Interviewer: The target is a Restriction endonuclease type IV Mrr domain-containing protein from Candidatus Lokiarchaeota archaeon.

Target sequence: MNQKLEDLVKKYMMKKYLYKELDEAVRGNSGHKWNFDAIVRHNDERFGIFIKDWNRSIGVNQVRLIEKACIDMGFQGGVIVGNMFSSHAKNYGKAKGVQIVTRSELIMKSRFS

Starting nanobody, numbered sequentially along the chain: QVQLVESGGGLVQAGDSLRLSCAASGLTFSEYNMGWFRQAPGREREFVASITYSGTTRYGTDSVKGRFAISRDNAKNTMYLQMNSLKPEDTAVYYCAAGDKVTALGTPDYWGQGTQVTVSS

Here is the predicted structure of the unmutated complex.
């Protein structure tokens, strides 16, 4: 069993950023509550983080969800981390500037940094 | 092979405007996300702005919002950064970047050599 994805993300992000794990929903500007796994702060920028440690492909609906959530929160962007993503999810993330990160990419960055 | 070539940098006075250009070759430009980063001496490289292949724009700090505007012209394989109301703190080498993940937290696949922008008071 691989290291928990949450732990890999935390280790990577804390090298450069203020990283706050969340265990409860946060209220956005619309009044809607959003379930981020973490928030990253860098200077005056804030980013929402979804961590989906699934053994199945993550579909486009998750990428749409974090985009909508980040817009409502006034965040500068969103990052969704998972093991596998569908082609549609990857294409949507690329088109809308939602950063998609895989476990493999996190491990690769650790080996070469 | 991919090349990104910045131009339009120079020495200007505070309050002036500059337009940077990034000419891209060796890639299918319309399929790539593009962006601008900058690096001042003794500081880390910093995200300035990005524009996705579909036209979605994002900007870095509040200090650049409203003053800078990123755009692209797919017919010319060129990305632009319009910089208005320049301040001495904008002094940096400005880098063009391209890839799938051209965001504040991302790692672009390709980088230009940079163009110097110097803003005197």

Designer: All structures and shifts in binding here come from computation, not measurement.

Interviewer: Is the D100R variant expected to bind the target worse?

Designer: Yes, far worse. Asp100, in the binder's CDR3, lies against the target's Lys94 and forms a salt bridge with it. Arginine has no reliable pose, plausibly because it sets one positive charge beside another. The starting design stays.

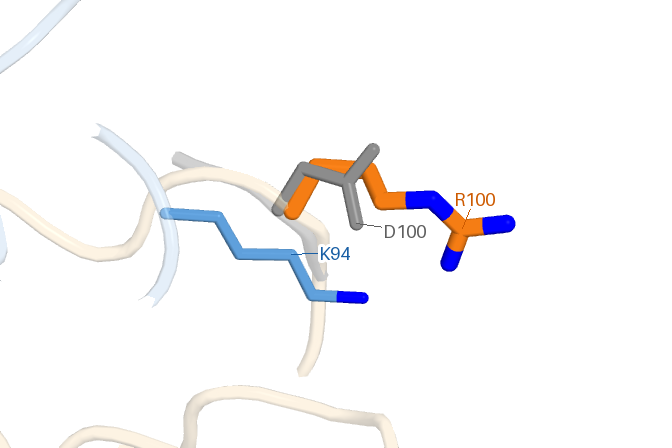
D100R near the target's Lys94, with the old side chain gray, the new one orange and target residues blue. These views use one predicted model apiece and draw its polar contacts as dashes; a bond that most other predictions lack is treated as absent in the text.

Interviewer: How does predicted binding shift, if at all, with T103P?

Designer: Sharply downward. Thr103 in CDR3 hydrogen-bonds to the target's Gln99. Proline lacks the hydroxyl and restricts the backbone, and either could explain why the model no longer settles on a complex.

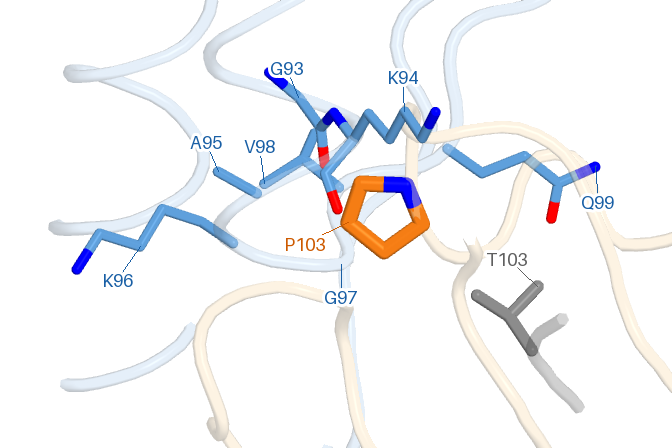
T103P beside the target's stretch from Gly93 to Gln99.

Interviewer: Do T103P, A104P and L105G together improve predicted binding?

Designer: No, it falls steeply. Besides Thr103's bond, this disturbs Ala104, which touches the target's Phe47, and Leu105, which touches Tyr17 and Phe47 and bonds to Gln99 through its backbone. With no dependable pose, I can't divide the blame.

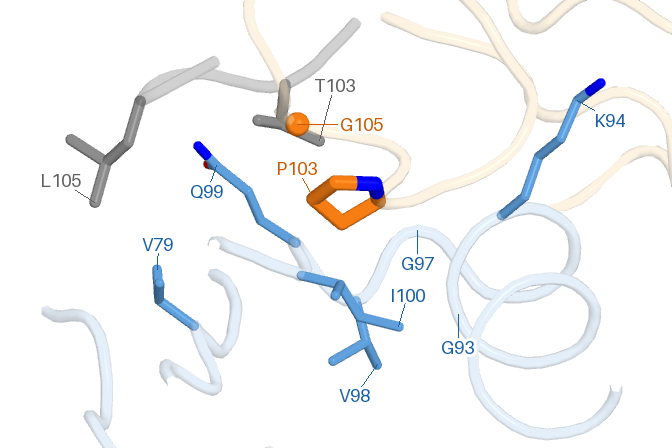
T103P and L105G with the target's Val79, Gln99 and Ile100.

Interviewer: Is the variant with V102I, T103P and A104P predicted to bind worse?

Designer: No, better, and it becomes the best design so far. Val102 had no steady contact, whereas Ile102 and Pro103 both make backbone hydrogen bonds to the target's Gln99. Pro104 reaches beyond alanine's Phe47 contact to Met13, Tyr17 and Val79, a greasy patch suited to its nonpolar ring.

Elsewhere in the binder, Leu105 now rests on the target's Val79 and Gln99, Arg58 trades a bond to the Lys96 backbone for packing on Phe47, and Asp100 and Lys101 lose their salt bridges. I infer that the loop reseats and the new packing outweighs those losses. No single change can take the credit.

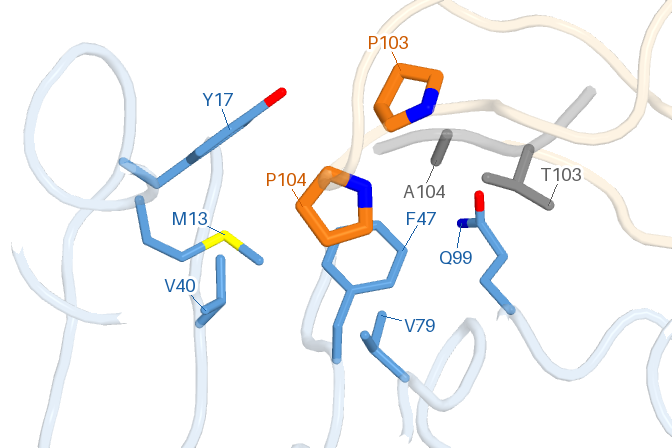
A104P and T103P with the target's Met13, Tyr17, Phe47, Val79 and Gln99.

Interviewer: Building on that design, which way does Y53K move the prediction?

Designer: A long way down. Tyr53 in CDR2 lies against Lys94 and Ala95 on a target helix. Lysine gives up the broad ring and brings positive charge to a lysine-rich surface. No convincing pose remains.

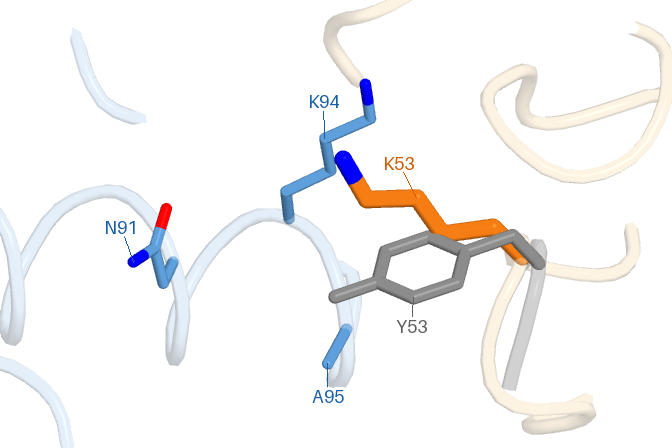
Y53K near the target's Asn91, Lys94 and Ala95.

Interviewer: Do N33D, K101I and L105G make a better binder in the model?

Designer: No, a much worse one, with no clear pose. Asn33 in CDR1 hydrogen-bonds to the backbone of the target's Lys94, and aspartate lacks its donor group. The binder's Lys101 bonds to the target's Ile100 backbone, while Leu105 packs against Val79, Gln99 and Val101 and makes backbone bonds to Tyr12 and Lys109. This step can't say which change matters.

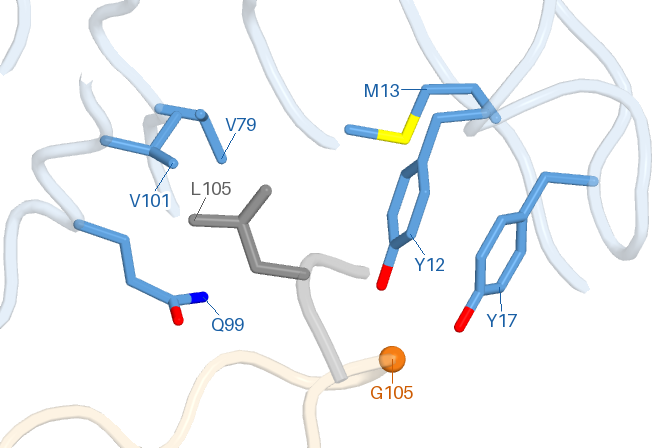
L105G with the target's Tyr12, Val79, Gln99 and Val101.

Interviewer: Should we expect weaker binding from P103S, P104V and L105F?

Designer: Yes, much weaker, and the pose is uncertain. The binder loses both prolines, one bonded to the target's Gln99 and one seated in the greasy patch, and gains bulk at 105. Valine and phenylalanine are hydrophobic too, so shape and loop stiffness may matter as much as greasiness.

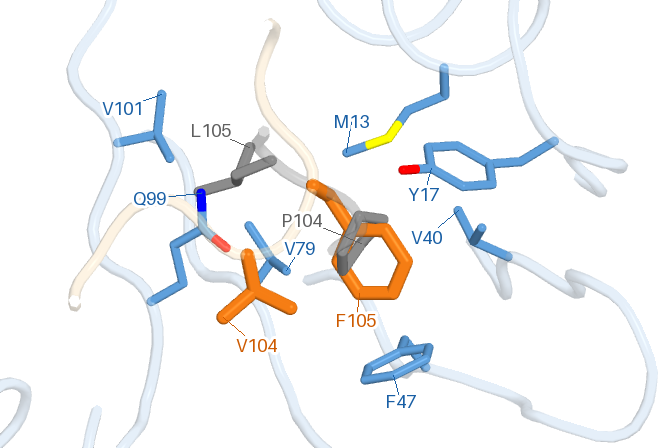
L105F and P104V with the target's Met13, Tyr17, Phe47, Val79 and Val101.

Interviewer: Does S54D shift predicted binding?

Designer: Not appreciably. Ser54 in CDR2 touches the target's Ala95 and hydrogen-bonds to its backbone. Aspartate keeps the touch but swaps the bond for a salt bridge with Lys96. It looks like an even trade, so serine stays.

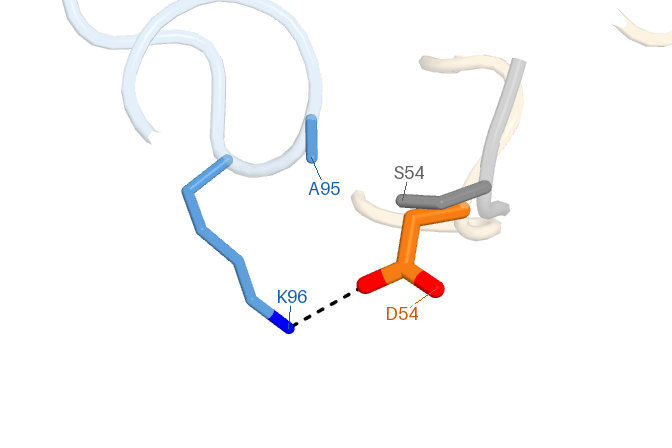
S54D beside the target's Ala95 and Lys96.

Interviewer: Does P104R raise the expected affinity?

Designer: No, it drops heavily. The binder's Pro104 nestles among the target's Met13, Tyr17, Phe47 and Val79. A long, charged arginine probably can't be buried there cheaply, and the model finds no firm placement for the variant.

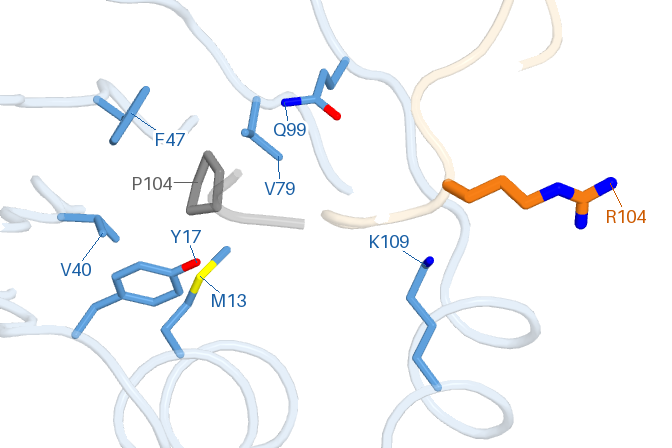
P104R among the target's Met13, Tyr17, Val40, Phe47 and Val79.

Interviewer: Will Y53H bind worse, according to the prediction?

Designer: Yes, far worse, without a trustworthy pose. Histidine keeps a ring in CDR2, but a smaller, more polar one, which may not cover the target's Lys94 and Ala95 as tyrosine does. Lysine's charge, then, can't be the only way to upset this position.

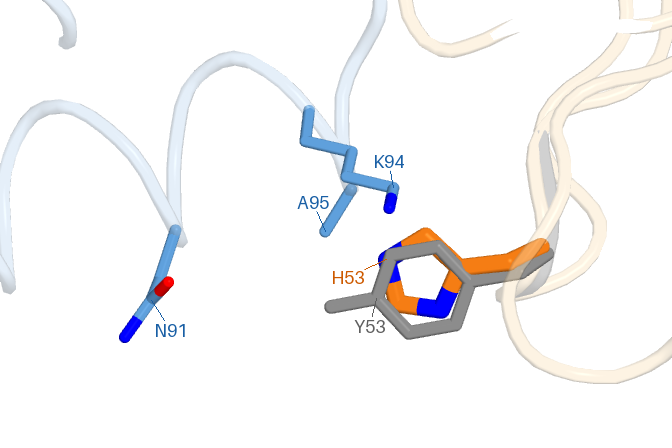
Y53H near the target's Asn91, Lys94 and Ala95.

Interviewer: What happens to modelled binding with Y53D, S54T and T56S?

Designer: It goes down sharply, and the pose is unresolved. In CDR2, Ser54 and Thr56 both bond to the target's Ala95 backbone, and Thr56 also leans on Lys96. Their replacements keep a hydroxyl, so I suspect the loss of Tyr53's ring, despite aspartate's suitable charge, though this step doesn't isolate it.

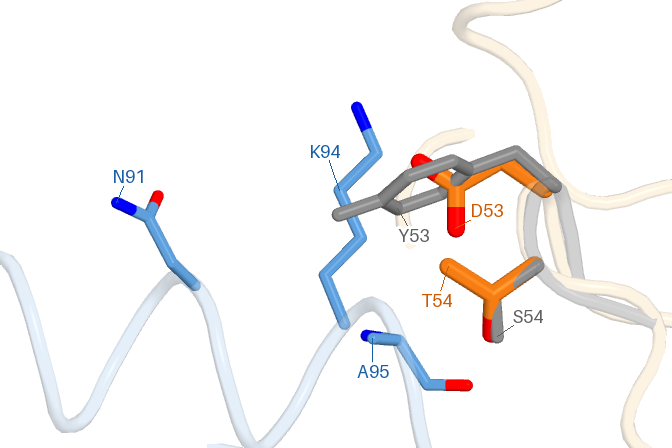
Y53D and S54T near the target's Asn91, Lys94 and Ala95.

Interviewer: Is Y53G predicted to help?

Designer: No, it hurts badly. Glycine leaves no side chain to meet the target's Lys94 and Ala95, and no stable placement emerges. Since it adds neither charge nor bulk, the simplest reading is that tyrosine's own packing is needed.

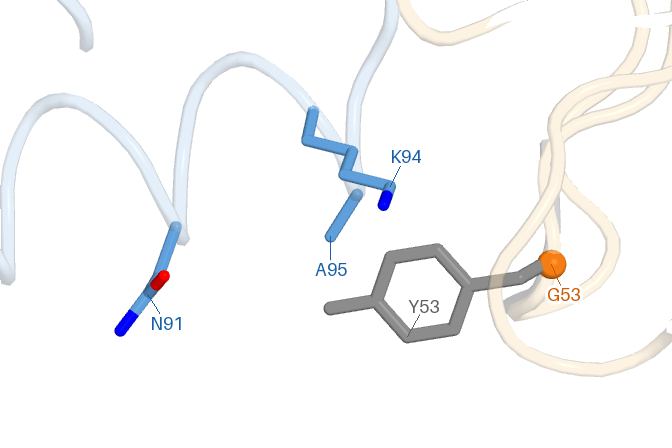
Y53G near the target's Asn91, Lys94 and Ala95.

Interviewer: Is L105G by itself expected to bind worse?

Designer: No, better, making this the best design so far. The binder's Leu105 packed against the target's Val79, Gln99 and Val101 and bonded to Tyr12 and Lys109, all of which glycine only grazes. Pro103 also loses its bond to Gln99, but the binder's Lys101 regains its salt bridge with the target's Glu105.

The contacts don't fully explain the gain; perhaps glycine lets the loop relax. It does suggest that the earlier drop with N33D, K101I and L105G involved one or both of the other changes.

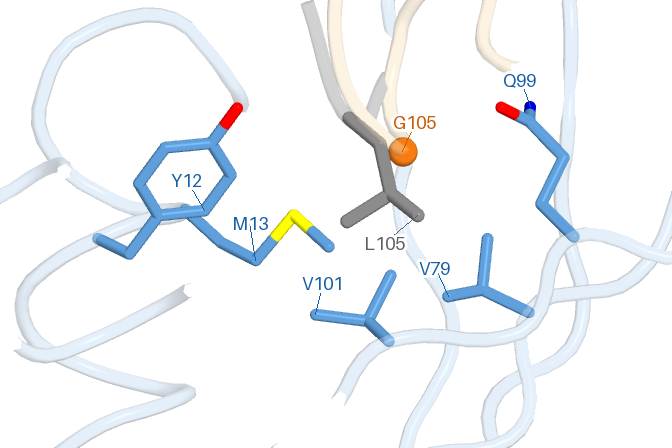
L105G with the target's Tyr12, Met13, Val79, Gln99 and Val101.

Interviewer: With Gly105 carried forward, how does R58G shift the prediction?

Designer: Steeply downward. Arg58 in CDR2 lies against Phe47 on a target strand, and arginine's long chain and flat charged end both suit an aromatic ring. Glycine offers neither and may loosen the binder's backbone. The pose becomes unreliable.

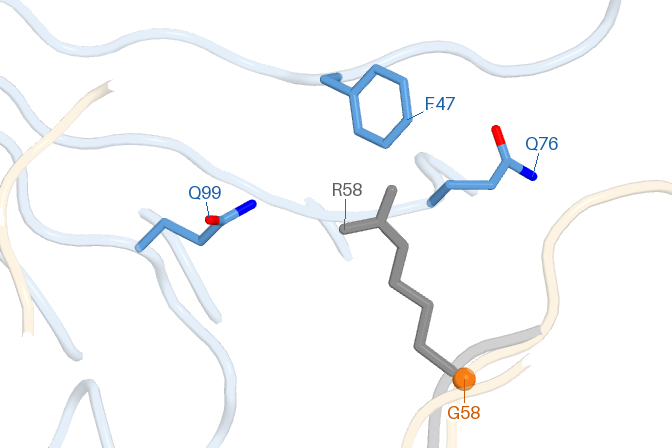
R58G near the target's Phe47, Gln76 and Gln99.

Interviewer: Do Y53S, S54A and I102V strengthen predicted binding?

Designer: No, they weaken it greatly, leaving no credible pose. The binder loses Tyr53's ring and the Ser54 hydroxyl by the target's Ala95. Ile102 bonds to Gln99 through its backbone, which valine could in principle also do. The tyrosine change alone might account for this, but the effects can't be separated.

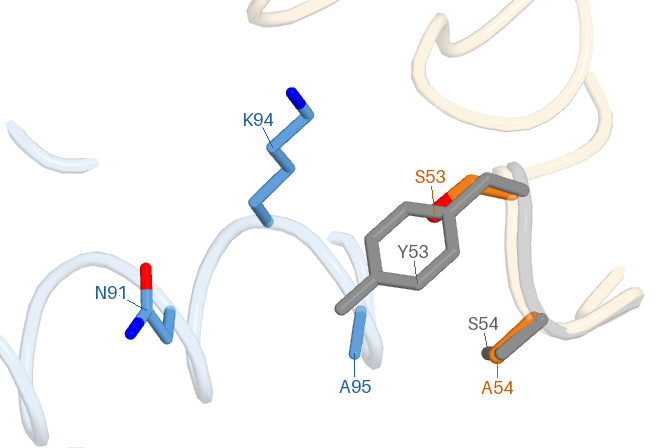
Y53S and S54A near the target's Asn91, Lys94 and Ala95.

Interviewer: Does P103L come out worse in the model?

Designer: Yes, by a wide margin, with no assured pose. The binder's Pro103 only brushes the target's Tyr17 and Phe47, so lost contacts explain little. It may shape the loop that presents Pro104. That role would depend on its neighbors, since proline here was harmful in the starting loop.

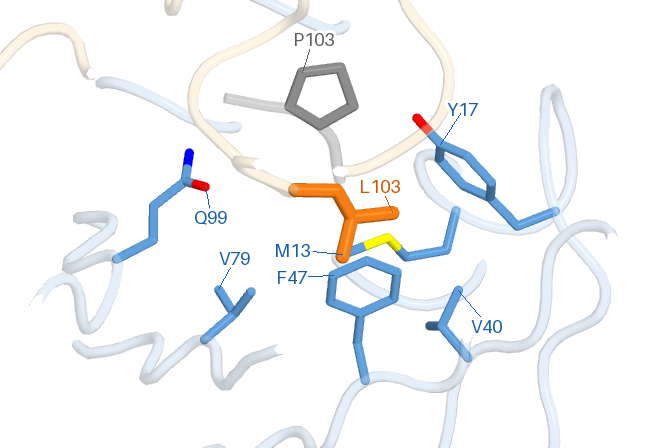
P103L with the target's Tyr17, Phe47 and Gln99.

Interviewer: Where does predicted binding go with T52S, I102V and P103I?

Designer: Far down, and the binder's placement is in doubt. Thr52 in CDR2 rests on the target's Ala95 and bonds to its backbone; serine keeps the hydroxyl but drops the methyl. In CDR3, Ile102 by the target's Gln99 shrinks and Pro103's constraint disappears. The result fits a need for that proline without singling it out.

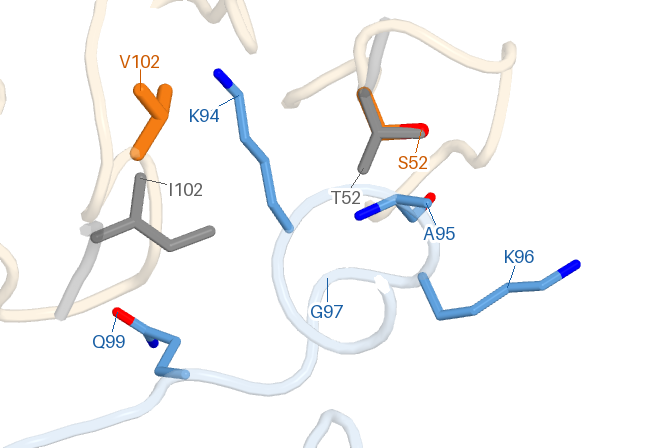
T52S and I102V with the target's Lys94, Ala95, Lys96 and Gln99.

Interviewer: Does P104S give a better predicted binder?

Designer: No, a far poorer one. The binder's Pro104 now contacts the target's Val40 as well as Met13, Tyr17, Phe47 and Val79. Small, polar serine would likely leave that patch poorly filled and the loop more flexible, and it yields no secure pose.

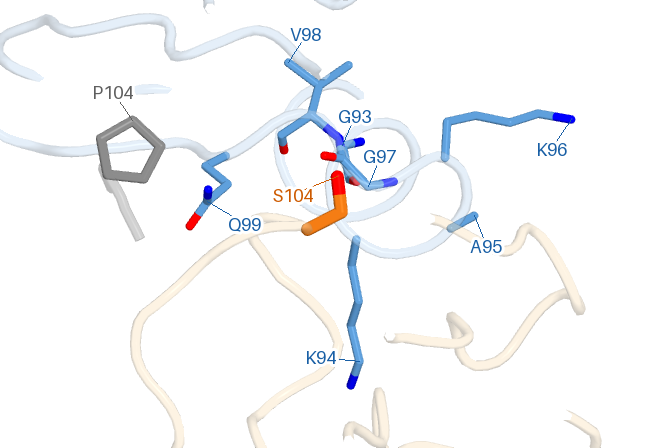
P104S with the target's stretch from Gly93 to Gln99.

Interviewer: Which design is best overall?

Designer: The one carrying V102I, T103P, A104P and L105G. It is predicted to bind far better than the start, with a confidently modelled interface.

Final sequence: QVQLVESGGGLVQAGDSLRLSCAASGLTFSEYNMGWFRQAPGREREFVASITYSGTTRYGTDSVKGRFAISRDNAKNTMYLQMNSLKPEDTAVYYCAAGDKIPPGGTPDYWGQGTQVTVSS

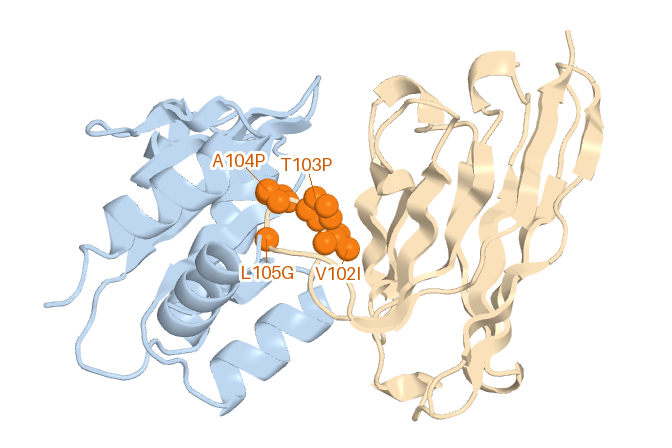
The whole final complex, with the target pale blue, the binder pale orange and side chains that differ from the start as orange spheres.

Interviewer: What does this target want from a binder?

Designer: The predictions favor a compact, rigid, nonpolar residue in the target's patch of Met13, Tyr17, Val40, Phe47 and Val79. The binder's Pro104 supplies it, apparently supported by Pro103, while Ile102's backbone bonds to the target's Gln99. Within that loop, glycine is preferred to leucine at 105. Arg58 also covers the target's Phe47, and the binder's Lys101 pairs with the target's Glu105.

At the target's helix bearing Lys94, Ala95 and Lys96, they favor the broad ring of the binder's Tyr53, with Asn33, Thr52 and Ser54 hydrogen-bonding to the target's backbone and Asp100 lying against Lys94. Aspartate is tolerated at binder position 54.

They disfavor arginine at binder position 100, replacing Tyr53, stripping Arg58 of its side chain, and charged or polar residues at 104. They also argue against judging CDR3 changes out of context, since T103P and L105G each appear in both predicted losses and predicted gains.